Substitutions in a nanobody against the Rho-binding antiterminator

The target was the Rho-binding antiterminator from Chromatiaceae: MPDYIPINCNFHDQLEALATLRKQCHIFYQTMDGKIIETLDTITDIYTKNQEEFTVLGSGEIIRLDRLLEVDGQSYLEMKTSGDS

The starting nanobody, numbered sequentially rather than by an antibody scheme, was: QVQLVETGGGLVQPGGSLRLSCTASGFSIRDYEMNWVRQAPGKGLEWLSSILILISPITYADSVKGRFTISRDNAKNTLYLQMNSLQPDDTAVYFCARSNQVFSMDGMDYWGQGTQVTVSS

None of these binders was made or assayed; all structures and binding effects are predictions.

The first round combined D31Y in CDR1 with S99V in CDR3, and the variant greatly underperformed the starting design, our initial reference, in silico. Binder D31 had rested against target K35 and shared a backbone hydrogen bond with target I36, while binder S99 only grazed target Q30, D33 and G34. The variant could not be placed reliably on the target. Either larger side chain may have been hard to accommodate, but the pairing did not separate their effects.

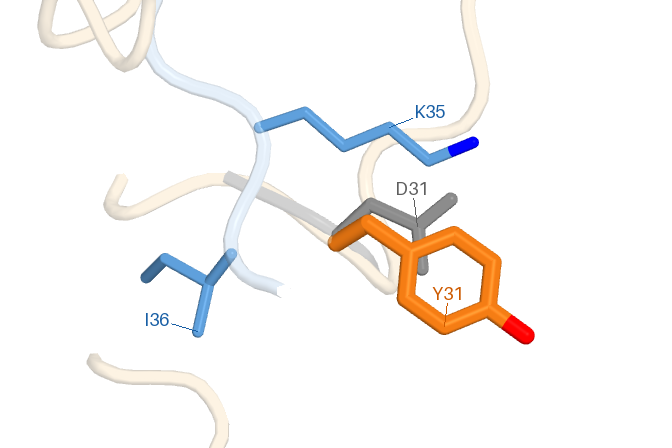
D31Y is overlaid on the earlier pose beside target K35 and I36, with the old side chain gray, the new one orange and target residues blue. Each close-up shows one of several predicted models, with close polar atoms joined by dashes; the discussion ignores those that don't recur across predictions.

Round two paired D31Y with F103W in CDR3 and also underperformed by a wide margin. Binder F103 had lain against target L77 and M79, its backbone hydrogen-bonded to that of target K80. Tryptophan keeps the aromatic character but needs more room. No dependable pose emerged, and although D31Y was common to both failures, it was never tried alone.

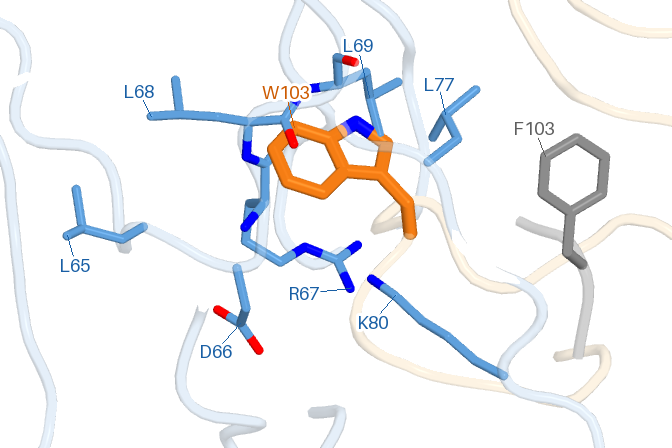
F103W is overlaid on the earlier pose near target D66, R67, L69, L77 and K80.

In round three, S99H alone fell far below the reference in silico. A serine at the fringe of the contact became an imidazole ring, and the modelled complex lost its definition. Since valine had also appeared here in a poor variant, this part of CDR3 may need a small residue, perhaps to preserve the loop's shape.

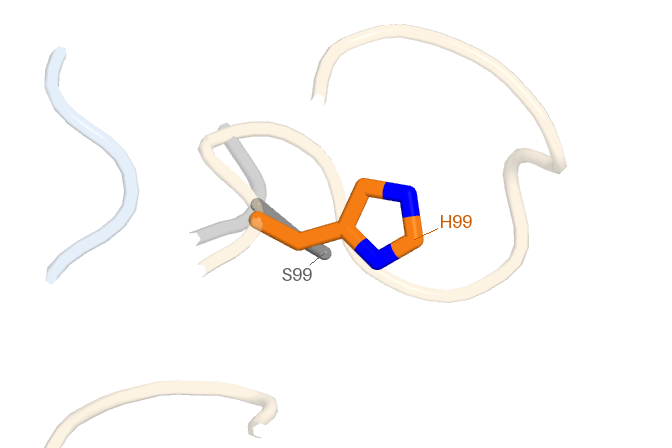
S99H is shown with no target residue near enough to be drawn.

Round four brought together L52F in CDR2 and F103I, which underperformed heavily. Binder L52 had touched target I36, and binder F103 had covered target L77 and M79. Both replacements were hydrophobic, so shape may have been the difficulty, but without a credible pose neither could be singled out.

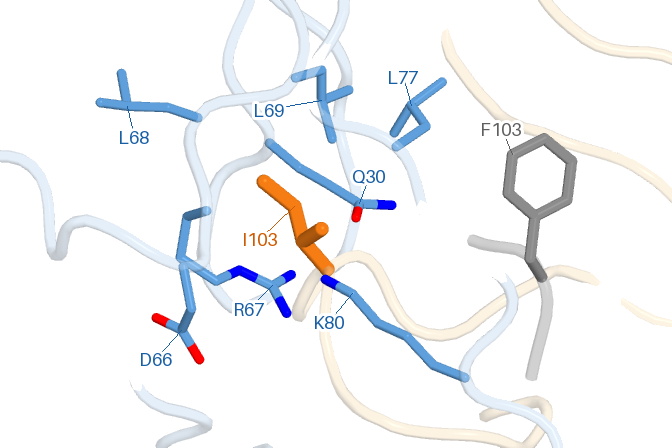
F103I is overlaid on the earlier pose near target Q30, D66, L69, L77 and K80.

With L54I in CDR2, round five matched the reference. Isoleucine sat against target strand residues F28 and I36 just as leucine had, and binder I55 picked up a contact with target E70. This hydrophobic patch seemed to accept either isomer, and leucine stayed.

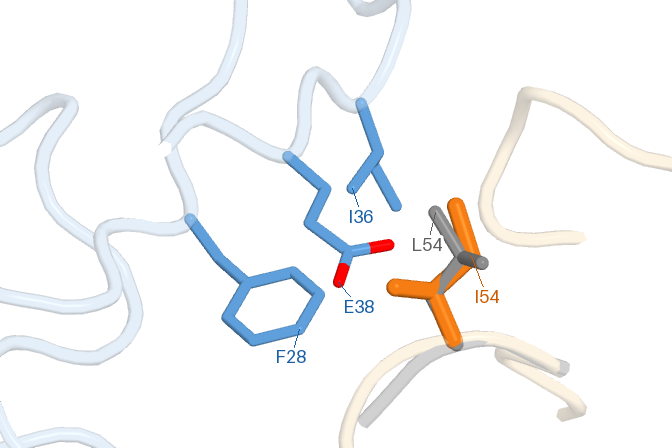
L54I is shown with target F28, I36 and E38.

Round six tried F103K, which came out about level in silico and was not kept. Lysine still touched target L77, presumably through its methylenes, but gave up target M79 and the backbone bond to target K80. Neither those contacts nor the aromatic ring appeared essential in this pose.

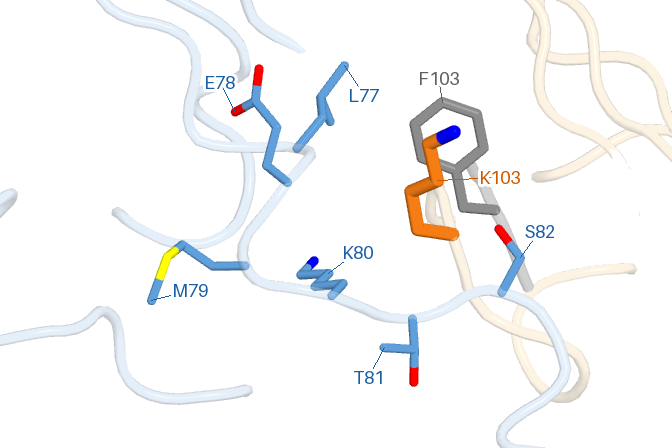
F103K is shown beside target residues L77 through S82.

The CDR3 substitution N100L, in round seven, likewise made no appreciable difference. Leucine retained the asparagine's contact with target D33 and its backbone hydrogen bond to target R67, adding a contact with target P2 and a backbone bond to target Q30. Binder F103 also reached target E78. The extra contacts brought no predicted benefit, and asparagine remained.

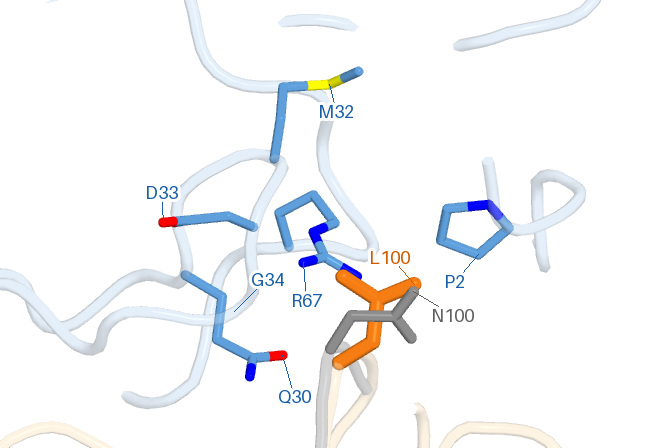
N100L is shown among target P2, Q30, D33 and R67.

Round eight combined Y32K in CDR1 with F103S and underperformed severely. Binder Y32 had hydrogen-bonded to target D33 and lain along target G34 and K35, while serine at binder position 103 would offer little to target L77 and M79. Removing both rings may have cost too much packing, though no trustworthy pose was available to show which loss mattered.

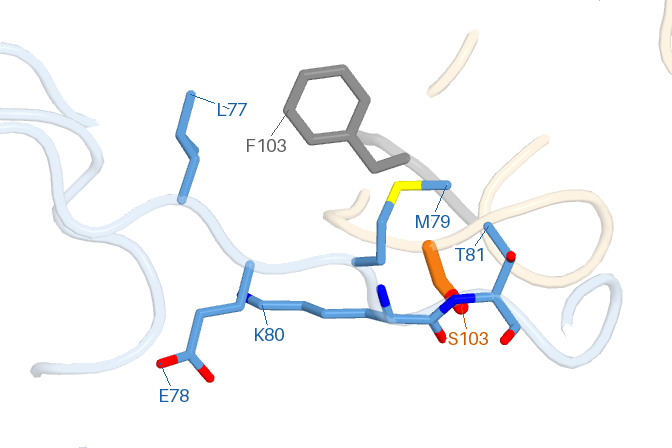
F103S is overlaid on the earlier pose beside target residues L77 through T81.

In round nine, E33V in CDR1 outperformed the starting design in silico and became the reference. The glutamate had only brushed target I36, whereas valine settled against target L69. Replacing a carboxylate with a compact hydrophobic group plausibly suited this nonpolar surface. The whole nanobody also shifted: binder L52 moved from target I36 to L77, binder I53 met target F28 and I36, binder I55 left target F28, and binder Y32 lost its hydrogen bond to target D33. Some of the gain may therefore have come from the new seating.

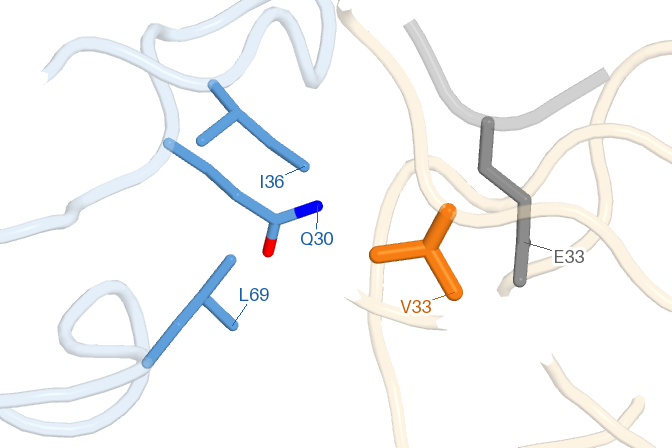
E33V is shown with target Q30, I36 and L69.

Round ten added P57Y in CDR2 and Q101Y in CDR3; the pair outperformed the reference, and both were carried forward. Proline had made no persistent contact, but binder Y57 lay against target L77 and hydrogen-bonded to the backbone of target E78. Binder Q101 had already touched target P2 and I5 and bonded to target D66 and the D3 backbone. Tyrosine preserved all of that, adding packing against target D66 and R67 and a bond to the target I5 backbone.

Elsewhere, binder L54 and I55 recovered target I36 and F28, respectively, as binder I53 let go of both. The binder S99 backbone gained a bond to target Q30, while binder S56 lost one to target E70. Each tyrosine offered a broad ring and a polar tip, a sensible match for loops with exposed backbone, but the credit could not be divided between them.

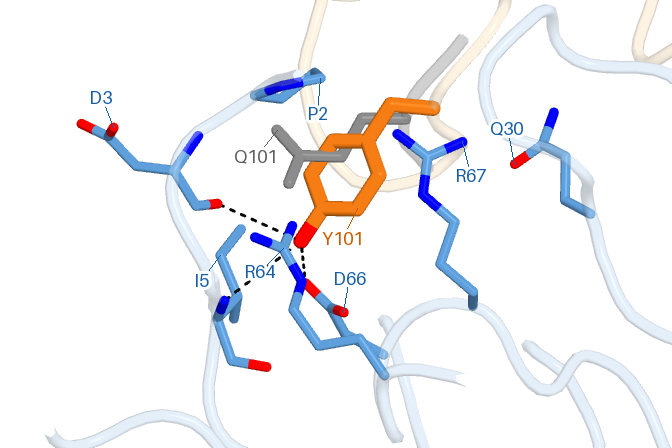
Q101Y is shown among target P2, D3, I5, D66 and R67.

Round eleven introduced N100Y, which performed on a par with the new reference and was dropped. Tyrosine kept the contact with target D33 and the backbone bond to target R67, and it also reached target P2. Meanwhile binder Y101 lost its bond to the target D3 backbone and binder F103 left target I5, so gains and losses may have cancelled.

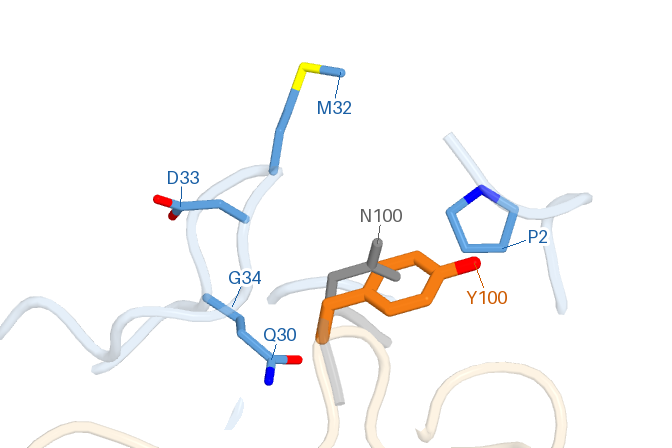
N100Y is shown with target P2, Q30, M32, D33 and G34.

R98K, at the base of CDR3, left the prediction essentially unchanged in round twelve. Arginine had bonded to the target D33 backbone in the starting design but by now only skimmed that residue, as did lysine. Binder N100 lost its contact with target D33 at no evident cost. Either basic side chain seemed to serve, and arginine was retained.

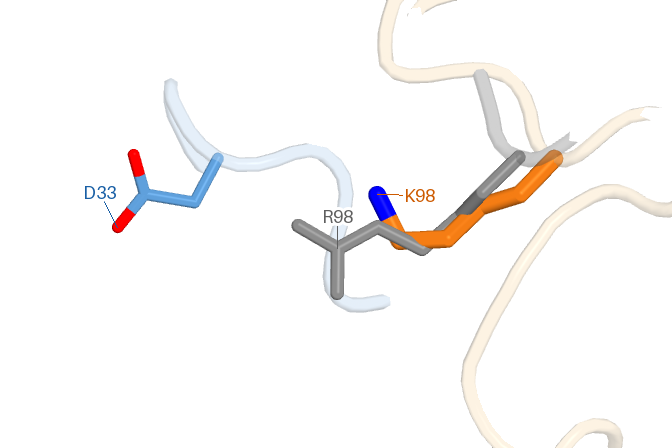
R98K is shown beside target D33.

Round thirteen made the CDR2 substitution L52I, which outperformed the reference in silico and replaced it. Leucine had by this stage been touching target I36 and L69, and isoleucine touched only L69. Contacts between binder N100 and target D33, and between binder Y101 and target I5, also disappeared. The β-branched side chain may have suited the local backbone, but the contacts did not explain the gain.

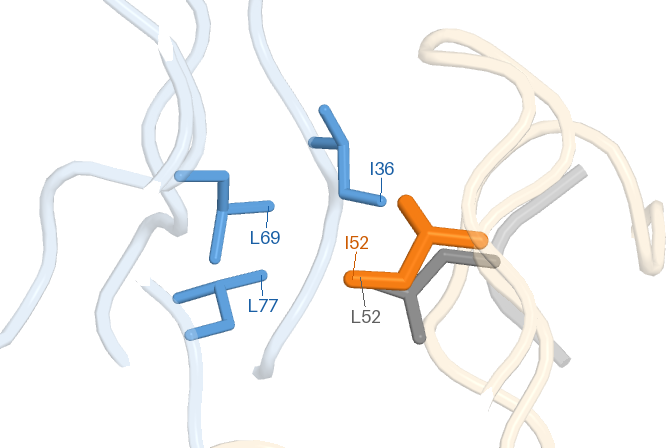
L52I is shown with target I36, L69 and L77.

In round fourteen, Y57F ran about even with the reference and was not adopted. Removing the hydroxyl eliminated a hydrogen bond, which in this reference went to the backbone of target L77, while the ring stayed against that residue. The bond thus appeared to contribute little.

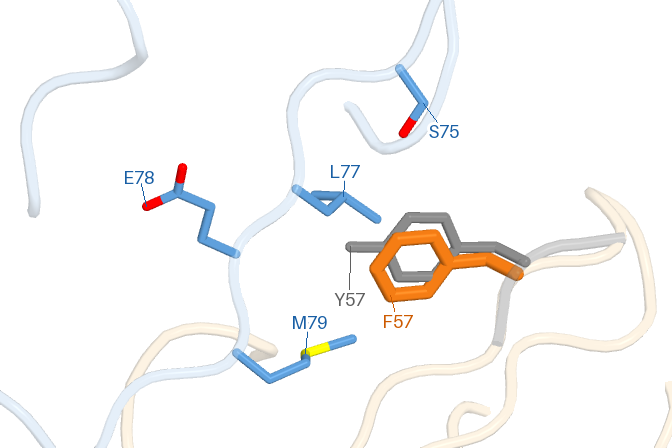
Y57F is shown with target S75, L77, E78 and M79.

Round fifteen returned to N100Y, now alongside I52, and it neither outperformed nor underperformed. The backbone bond to target R67 persisted, the new ring touched target P2, and binder Y101 gained contacts with target I5 and R67. Asparagine, which stayed, had now been matched by both leucine and tyrosine, as one might expect if this position worked mainly through its backbone.

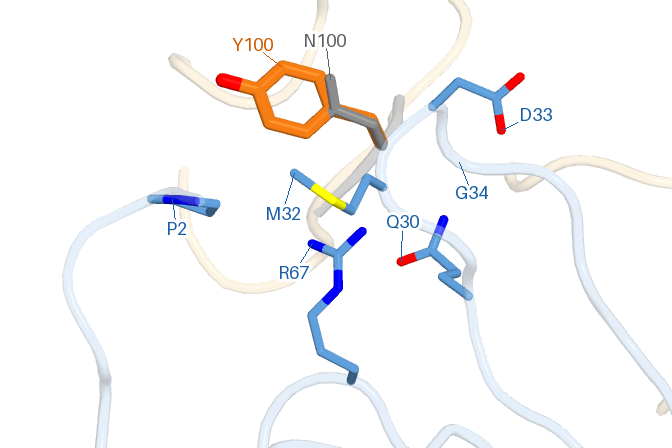
N100Y is shown among target P2, Q30, D33 and R67.

Y57L, in round sixteen, gave much the same result as the reference. Like phenylalanine, leucine held the contact with target L77 without the hydrogen bond. Tyrosine was kept, but a sizeable hydrophobic side chain seemed sufficient here, aromatic or not.

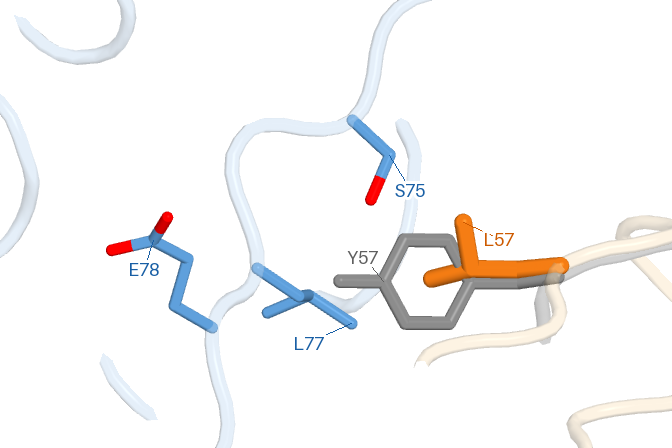
Y57L is shown beside target S75, L77 and E78.

Round seventeen tried Y32F, which was neutral in silico and was set aside. Both rings lay along target G34 and K35. The binder Y32 bond to target D33 had already gone when the pose shifted, which probably explains why the hydroxyl was dispensable.

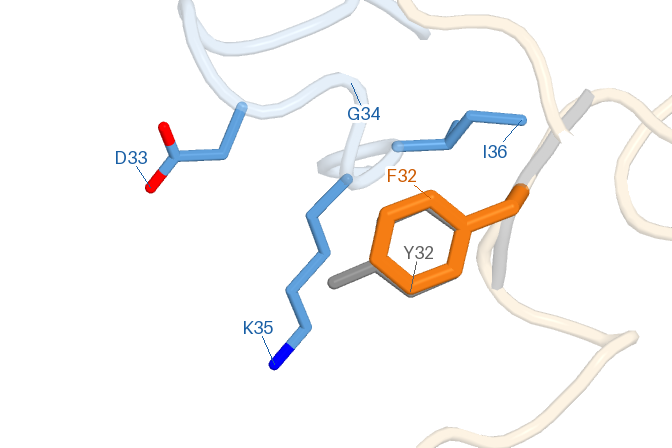
Y32F is shown with target D33, G34, K35 and I36.

Round eighteen combined Y101E and F103G in CDR3 and underperformed the reference, which stood. Glutamate kept only the contact with target P2, losing the tyrosine's packing and hydrogen bond at target D66 and its bonds to the target D3 and I5 backbone. A carboxylate may also have been unwelcome near two aspartates. Glycine made no lasting contact where binder F103 had touched target I5, D66 and L77. Binder V102 gained target L77, but binder I55 lost target L69, and the bonds from binder Y57 to target L77 and binder S99 to target Q30 vanished. Either substitution, or both, could have caused the decline.

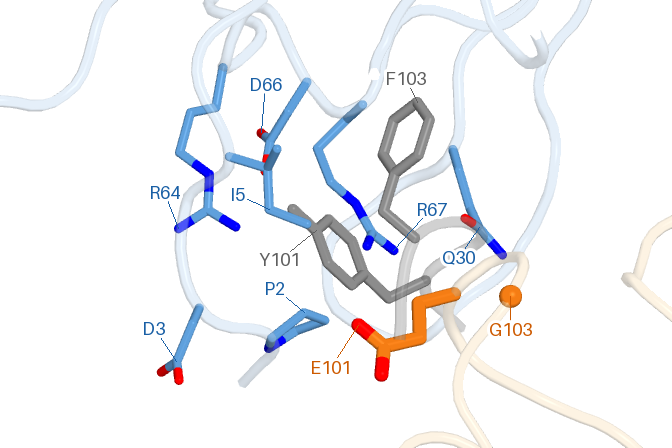
The Y101E, F103G variant is shown with target P2, D3, I5, D66 and R67.

The best design overall carried E33V, L52I, P57Y and Q101Y, and it far outperformed the start in silico, with a confidently predicted interface. Its sequence was: QVQLVETGGGLVQPGGSLRLSCTASGFSIRDYVMNWVRQAPGKGLEWLSSIIILISYITYADSVKGRFTISRDNAKNTLYLQMNSLQPDDTAVYFCARSNYVFSMDGMDYWGQGTQVTVSS

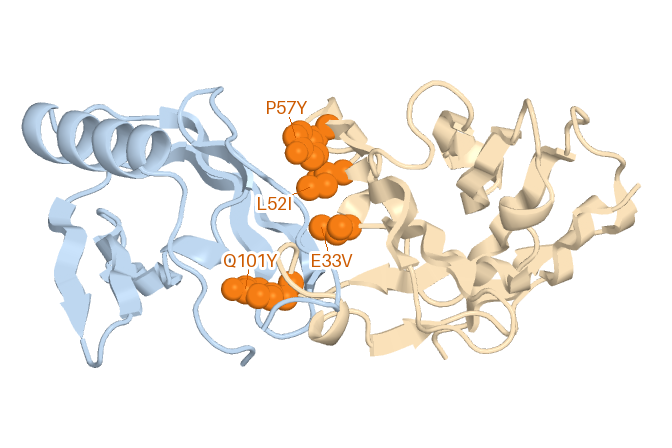
The final complex is shown with the target pale blue, the binder pale orange and side chains that differ from the start as orange spheres.

Taken together, the predictions favored aliphatic side chains over the target's strand residues F28, I36 and L69, supplied by binder I52, L54, I55 and V102, with valine preferred to glutamate at binder position 33. They favored tyrosine at binder 101, engaging the target's N-terminal backbone and D66, together with a sizeable hydrophobic residue at binder 57 against target L77. Binder F103 spanned target I5, D66 and L77, framework W47 met target M79, and an aromatic ring at binder 32 lined target G34 and K35. Backbone hydrogen bonds from binder D31, S99 and N100 to target I36, Q30 and R67, respectively, completed the modelled interface.

The predictions allowed some latitude at binder positions 54, 57, 98 and 100, and did not require the hydroxyl at 32 or 57. They argued against histidine at 99, where a small residue looked safest, and against stripping the rings from 101 and 103 together. D31Y, S99V, L52F, Y32K and tryptophan, isoleucine or serine at 103 also warranted caution, though each was seen only as part of a pair that fared badly.